# Fitting a helical minibinder to ribosomal protein uS9

The site on the target, small ribosomal subunit protein uS9, posed a mixed chemical problem. Nonpolar side chains lay among charged and polar groups on a helix and an adjoining loop, and a binder had to cover the former without stranding the latter away from water.

Target sequence: MSSKTENKSEQNNANLEADAPKLDKAGRAYATGRRKNSICRLWLKRGKGEFTINGKPLREYVKRQVLEIDALKPFVLTNTMGGFDVMCTVVGGGLSGQAGAIRHALSRALCNFDPANRTVLKREGLLTRDSRAVERKKMGKKKARKSFQFSKR

Starting minibinder, 66 residues: DEDERRLAAIERMIRYIKEILEQMGVDPGDPDDEERQLLEMLRLLKKNRREMRRRLRREAEEEEEQ

Folding the sequences together gives this model.
């Protein structure tokens, strides 16, 4: 009875031995992301390539073309451009920090959607929350307080 | 159908980045951090375009075999 199932488990689904997708009933993956003082909440689902931030298209929201491209980097690394719809909200910080928060949230959502994305995104440093280096201070200043100084890298 | 839409999105982004690089007018011998990032993205997108084209060709060949 059970012997037939073992041959099927070895099929082309070996990549399912990684973490399972984390999707809600609507097929969306959710994640948060942070950069400086910016916090992003992001929902990801299969779709036509729509990307909205705080109710506006990505291109209109960030205004700068470089920030738009930076936010889309996880799609480029995973070769999933145009295959997902994204809706997110972002608060705090400036547009540069917000674009970074979106990038971080998107990277994590892609992993929640398909764990196979984790390898490339982790290798590129888009998943690593660097809690020991949550700062932008220049290294040359040793004046920073030791409790705050993540200035040593 | 989905793969064709994704290929079009890749090609559109490639064109977009090329236009941005032209508008920046940066010294080609000394690109700044933003230009280097755009060049890297362009390289990755061109790689993805090639992979998607190969995928679409394989799918067409499989349909002809049926």
């Amino acid at each position: 009875m059970s012997s037939k199932t073992e041959n099927k488990s070895e099929q082309n689904n070996a990549n399912l031995e990684a973490d399972a997708p984390k999707l809600d009933k609507a097929g969306r993956a959710y994640a948060t992301g942070r950069r400086k003082n910016s916090i992003c909440r992001l929902w990801l689902k299969r779709g036509k390539g729509e990307f909205t931030i705080n109710g506006k298209p990505l291109r209109e929201y960030v205004k700068r073309q470089v920030l738009e491209i930076d936010a889309l980097k996880p799609f480029v690394l995973t070769n999933t451009m145009g295959g997902f719809d994204v809706m997110c909200t972002v608060v705090g910080g400036g547009l540069s920090g917000q674009a970074g928060a979106i990038r971080h949230a998107l990277s994590r959502a892609l992993c929640n959607f398909d764990p196979a994305n984790r390898t490339v995104l982790k290798r590129e440093g888009l998943l690593t929350r660097d809690s020991r280096a949550v700062e932008r201070k220049k290294m040359g200043k040793k004046k920073a307080r030791k409790s705050f100084q993540f200035s040593k890298r | 159908d989905e793969d064709e839409r994704r290929l079009a999105a890749i090609e559109r982004m490639i064109r977009y980045i090329k236009e941005i690089l032209e508008q920046m007018g940066v010294d080609p011998g000394d690109p700044d951090d933003e230009e280097r990032q755009l060049l890297e993205m362009l390289r990755l997108l061109k790689k993805n375009r090639r992979e998607m084209r190969r995928r679409l060709r394989r799918e067409a060949e499989e349909e002809e075999e049926q």

All structures and binding outcomes here were computed rather than measured. Each variant was compared with its parent, the best design up to that point, and every mutation was in the binder.

## I to V at position 10, Y to L at position 16

Compared with the parent, V10 and L16 produced equivalent predicted binding. On the binder's first helix, the smaller V10 still met target M81. L16 stayed against target Q65, E68 and I69 but lacked tyrosine's hydrogen bond to E68. Binder N48 also lost its bond to the target backbone. New contacts, from binder M13 to target L72 and binder E19 to target Q65, may have compensated.

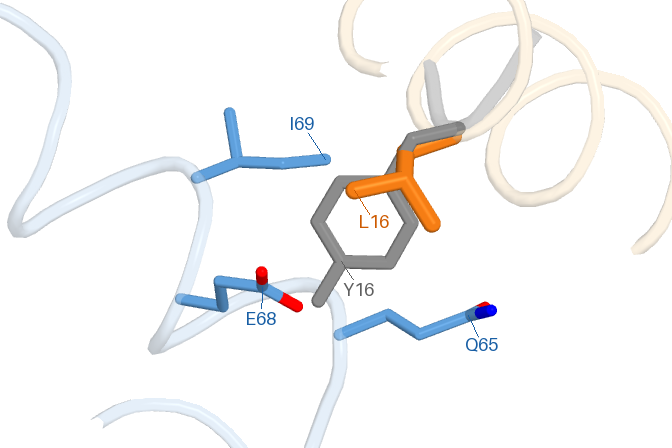
Y to L at position 16, overlaid on the new pose, with the old side chain gray, the new orange, and target Q65, E68 and I69 blue. Each close-up shows one of several predicted models, with close polar atoms joined by dashes; the text counts only contacts that most of the models share.

## R to N at position 6, I to L at position 10

The variant with N6 and L10 was predicted to perform worse than the parent. Binder R6 had hydrogen-bonded to the backbone of target N79 and lain along G82 and G83, whereas N6 only grazed that loop. Since L10 preserved contact with target M81, asparagine's shorter reach was the likelier cause.

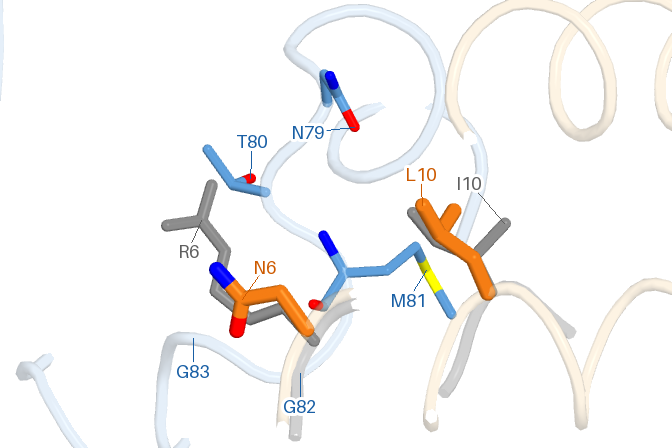
R to N at position 6 and I to L at position 10, beside target N79 through G83.

## I to V at position 20, M to R at position 52

With V20 and R52, modelled engagement persisted essentially unchanged. V20 touched target Q65 as isoleucine had. On the second helix, R52 reached the backbone of target N79, where methionine had made no lasting contact. Binder R6 lost its hydrogen bond to that same residue, so the new bond may merely have replaced the old.

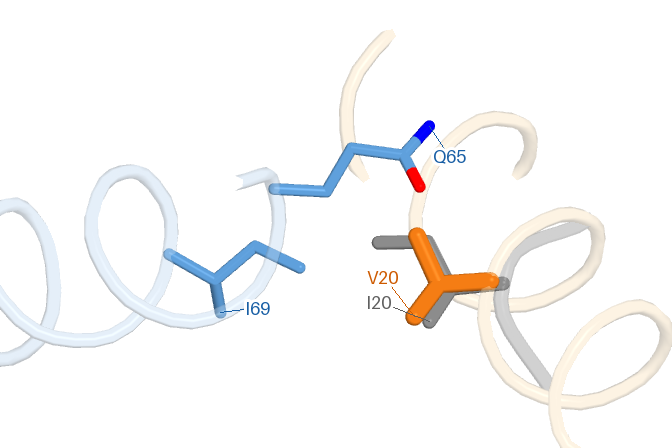
I to V at position 20, overlaid on the new pose, with target Q65 and I69.

## M to R at position 41, E to L at position 51

The predicted outcome of R41 and L51 was a large loss of binding, and the binder could not be placed reliably. On the second helix, M41 had nestled among target I69, K73 and V76, while E51 had only brushed target N79. Forcing a positive charge between nonpolar residues and beside a lysine probably did the damage, though neither mutation was tested alone.

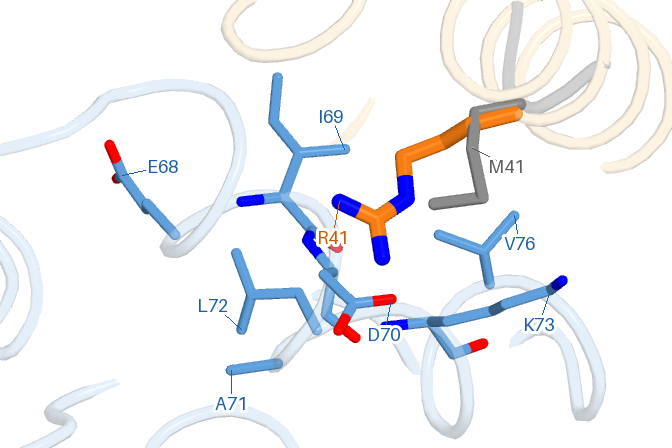
M to R at position 41, laid onto the parent's pose, near target I69, L72, K73 and V76.

## R to H at position 6, I to Q at position 17

Introduced into the parent, H6 and Q17 produced a steep loss in computed binding. H6 remained on the target loop, bonding to the backbone of G83 instead of N79. Q17 still met target I69, but with a polar amide replacing hydrocarbon, and binder I10 lost target M81. Burying an amide may have been costly even though the contact survived.

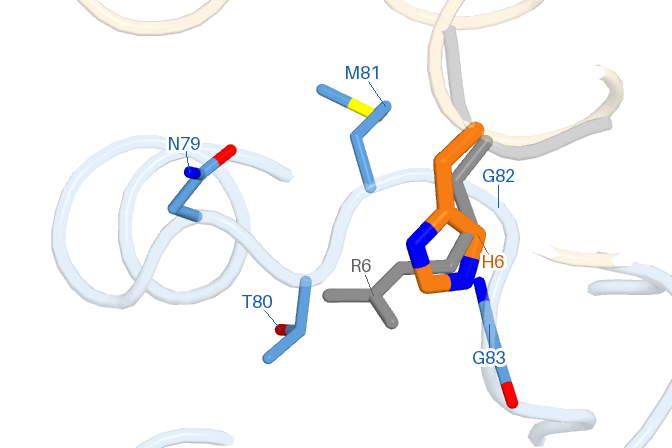
R to H at position 6, beside target N79 through G83.

## R to Q at position 5, L to K at position 45

Relative to the parent, Q5 and K45 gave far looser predicted binding, with no dependable bound arrangement. Binder R5 had rested against target K48, and binder L45 had covered target V76. Lysine's charge would be hard to accommodate against valine, making position 45 the more plausible source of the loss.

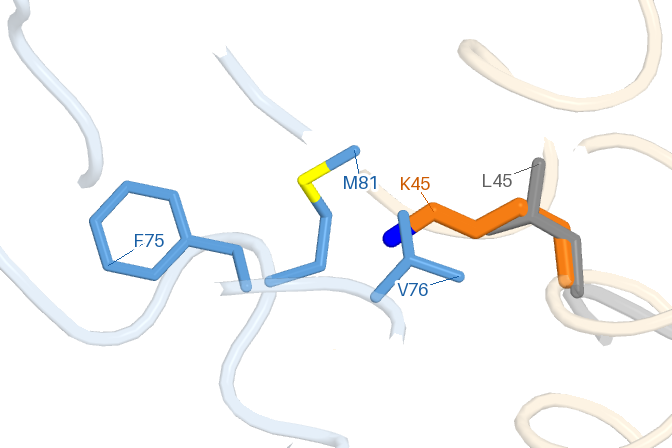
L to K at position 45, laid onto the parent's pose, with target F75, V76 and M81.

## Y to F at position 16, L to F at position 38

The variant with F16 and F38 performed worse than the parent in the model. F16 kept tyrosine's neighbours but lacked the hydroxyl that bonded to target E68. F38 added target V66 to leucine's contact with I69. Elsewhere, binder M13 gained target L72, while binder I10 left target M81 and binder N48 lost its backbone hydrogen bond. The bulkier F38 may have disturbed the surrounding fit.

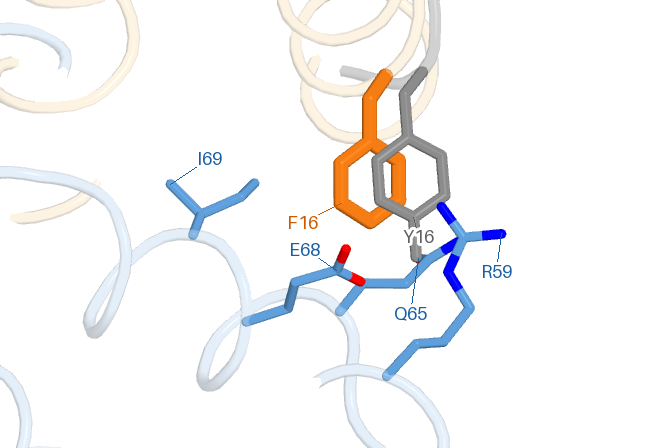
Y to F at position 16, with target R59, Q65, E68 and I69.

## Y to L at position 16, N to Q at position 48

With L16 and Q48, predicted engagement intensified, and this variant became the parent. L16 gave up target E68 but retained Q65 and I69. Q48, like asparagine, bonded to the backbone of target V76 and touched N79. The binder shifted, bringing its M13 against target L72 and its R12 against the similarly charged target R59.

L16 had brought no gain alongside V10, hinting that glutamine's extra length helped the binder settle, but no variant isolated that effect.

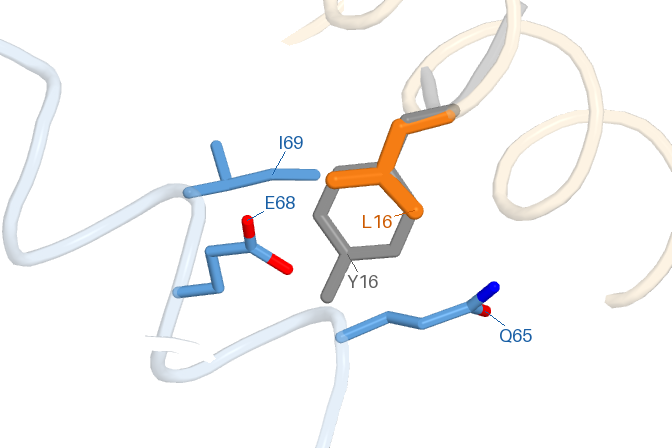
Y to L at position 16, overlaid on the new pose, with target Q65, E68 and I69.

## I to R at position 20, L to V at position 45

The outcome of R20 and V45 was no real change in predicted binding. R20 kept target V66 and I69 but released Q65, which bonded to binder Q23. V45 still covered target V76, and binder L44 settled against target L77. Position 45 apparently tolerated a smaller side chain that remained nonpolar. Neither mutation was retained.

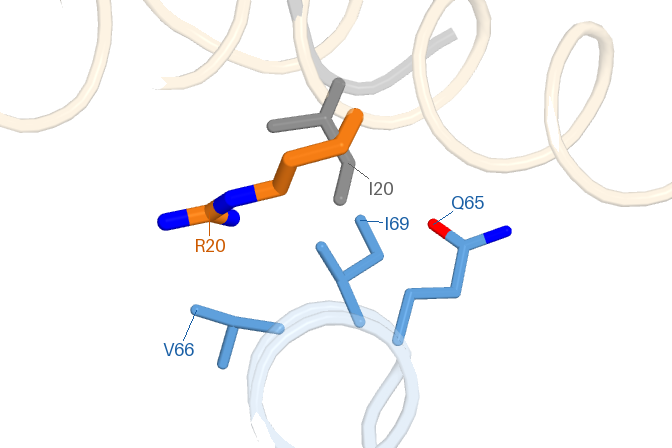
I to R at position 20, with target Q65, V66 and I69.

## R to E at position 6, E to W at position 34

Placed in the parent, E6 and W34 produced a loss in modelled binding. W34 leaned on target V66, which glutamate had scarcely reached, and the pose moved. E6 stayed by target G82 and G83 but lost arginine's hydrogen bonds to the N79 and M81 backbone. A carboxylate cannot donate to backbone carbonyls, and that loss probably outweighed the added tryptophan contact.

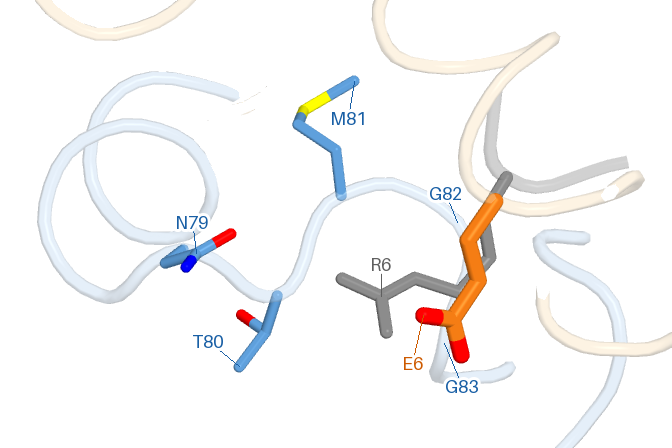
R to E at position 6, beside target N79 through G83.

## M to Q at position 24, L to I at position 44

Q24 and I44 gave predicted binding equivalent to the parent's. Position 24 had no consistent target partner before or after. I44 met target V76 more fully than leucine, which had skimmed V76 and L77, while binder R12 slipped off target R59. These seemed minor adjustments at the rim, and the parent stood.

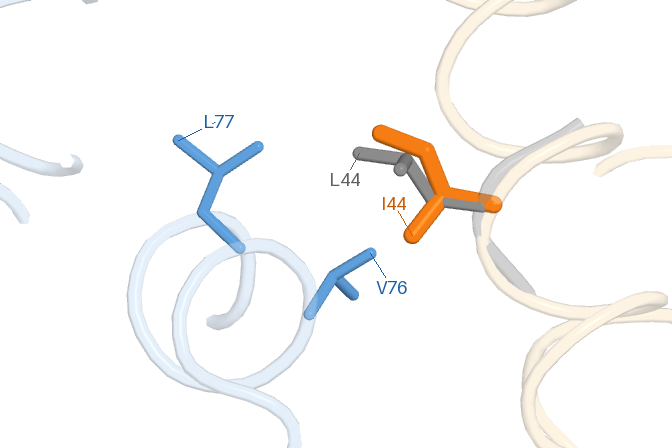
L to I at position 44, with target V76 and L77.

## M to F at position 13, Q to N at position 48

The variant with F13 and N48 was predicted to perform far worse than the parent. F13 kept methionine's target partners I69, L72 and V76 and added M81. N48 retained the bond to the target V76 backbone and gained one to N79. These contacts did not explain the loss. The binder moved, perhaps because a rigid ring fitted less readily than flexible methionine, but shortening position 48 could also have contributed.

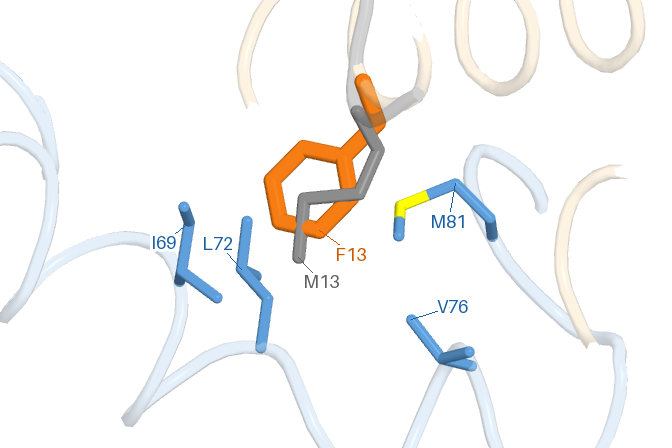
M to F at position 13, with target I69, L72, V76 and M81.

## R to N at position 12, D to S at position 32

With N12 and S32, computed engagement held steady. Binder R12 had pressed close to target R59, pairing like charges, whereas neutral N12 hardly reached it. Relief of repulsion may have offset the lost contact. Position 32, in the binder's loop, had no stable target contact in either form, and neither mutation was kept.

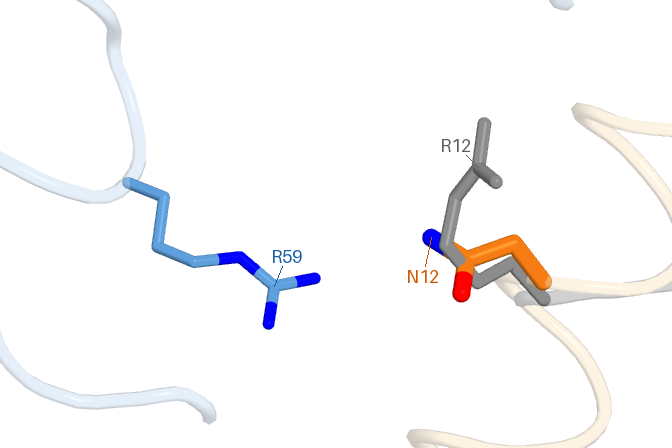
R to N at position 12, with target R59.

## I to L at position 20, D to M at position 32

The predicted result of L20 and M32 was no real change in binding, so the parent remained. In a shifted pose, L20 kept target V66 and I69 and ceded Q65 to a hydrogen bond from binder Q23, much as R20 had. M32, like aspartate, found no regular partner. Position 20 appeared to accept quite varied side chains.

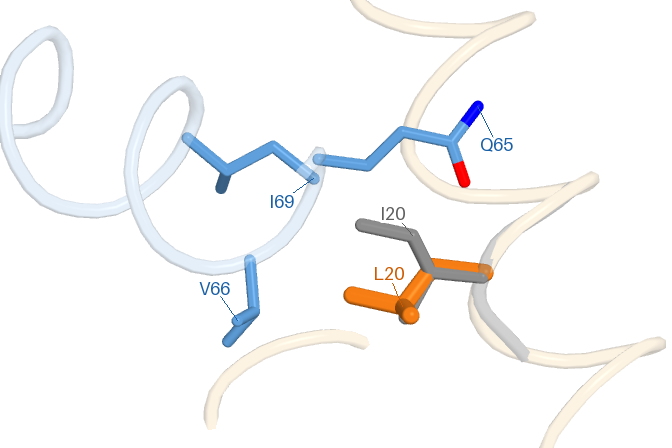
I to L at position 20, overlaid on the new pose, with target Q65, V66 and I69.

## I to T at position 20, L to M at position 38

Introduced into the parent, T20 and M38 produced a gain in predicted binding, and both were carried forward. T20 gave up target V66, kept I69 and hydrogen-bonded to Q65. M38 lay against target I69, which leucine had only skimmed in the parent. As the pose shifted, binder R6 gained target T80 and binder R12 moved away from target R59.

Threonine's hydroxyl and methyl plausibly suited this boundary between polar and nonpolar surface, while methionine offered reach without a ring's bulk. Their contributions were not separated.

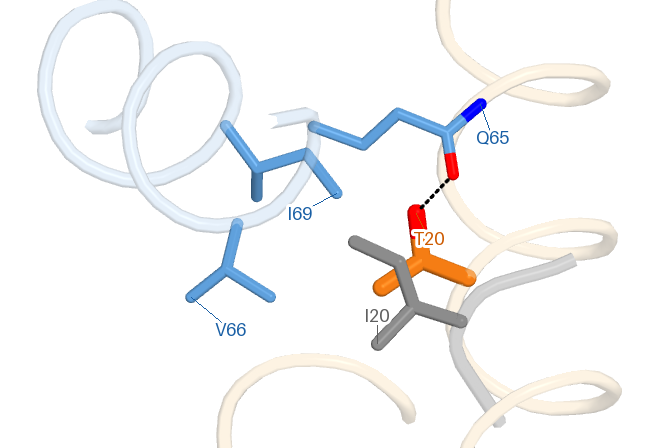
I to T at position 20, with target Q65, V66 and I69.

## R to Y at position 6, M to W at position 13

Compared with the new parent, Y6 and W13 produced far looser predicted binding, and no trustworthy pose emerged. Binder R6 had bonded to the backbone of target N79 and M81, and binder M13 had fitted among target I69, L72, V76 and M81. Tyrosine probably could not reproduce those bonds, and tryptophan may have overfilled the space.

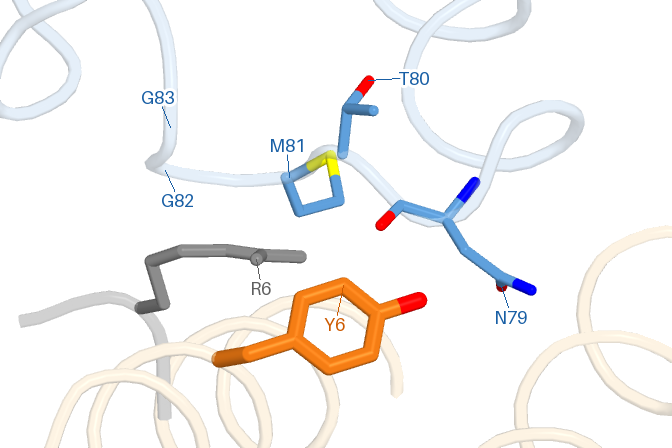
R to Y at position 6, laid onto the parent's pose, beside target N79 through G83.

## The resulting design

Best design overall: DEDERRLAAIERMIRLIKETLEQMGVDPGDPDDEERQMLEMLRLLKKQRREMRRRLRREAEEEEEQ

It carried Y to L at position 16, I to T at position 20, L to M at position 38 and N to Q at position 48. Its interface was confidently modelled, and its predicted binding was far better than the starting design's.

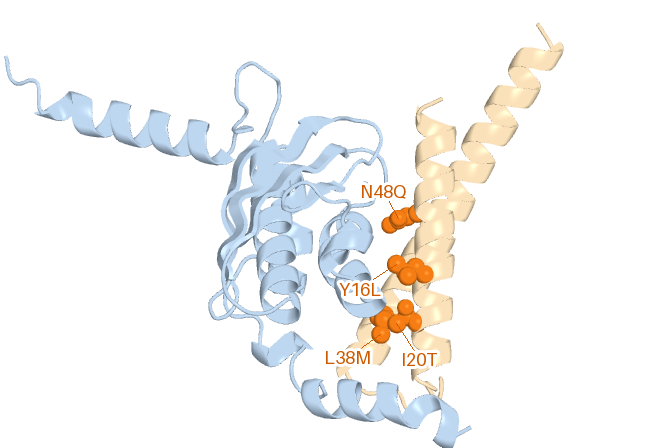
The final complex, with the target pale blue, the binder pale orange and the mutated side chains as orange spheres.

## What this target wanted from a binder

The predictions favored nonpolar, non-aromatic side chains over target I69, L72, V76 and M81, supplied by binder M13, L16, I17, M38, M41 and L45. Around that core they favored hydrogen-bond donors of suitable reach: binder R6 and Q48 for the target backbone, and binder T20 for target Q65. In the final model, binder E19 and Q37 also bonded to target Q65 and K73, respectively, and binder E35 formed a salt bridge with target R145, though these positions were never varied.

Because mutations came in pairs, the cautions remained inferences. The predictions disfavored replacing binder R6, placing positive charge at position 41 or 45 or an amide at 17, and putting aromatic rings at 13 or 38. They favored a flexible, nonpolar core bordered by well-placed hydrogen bonds.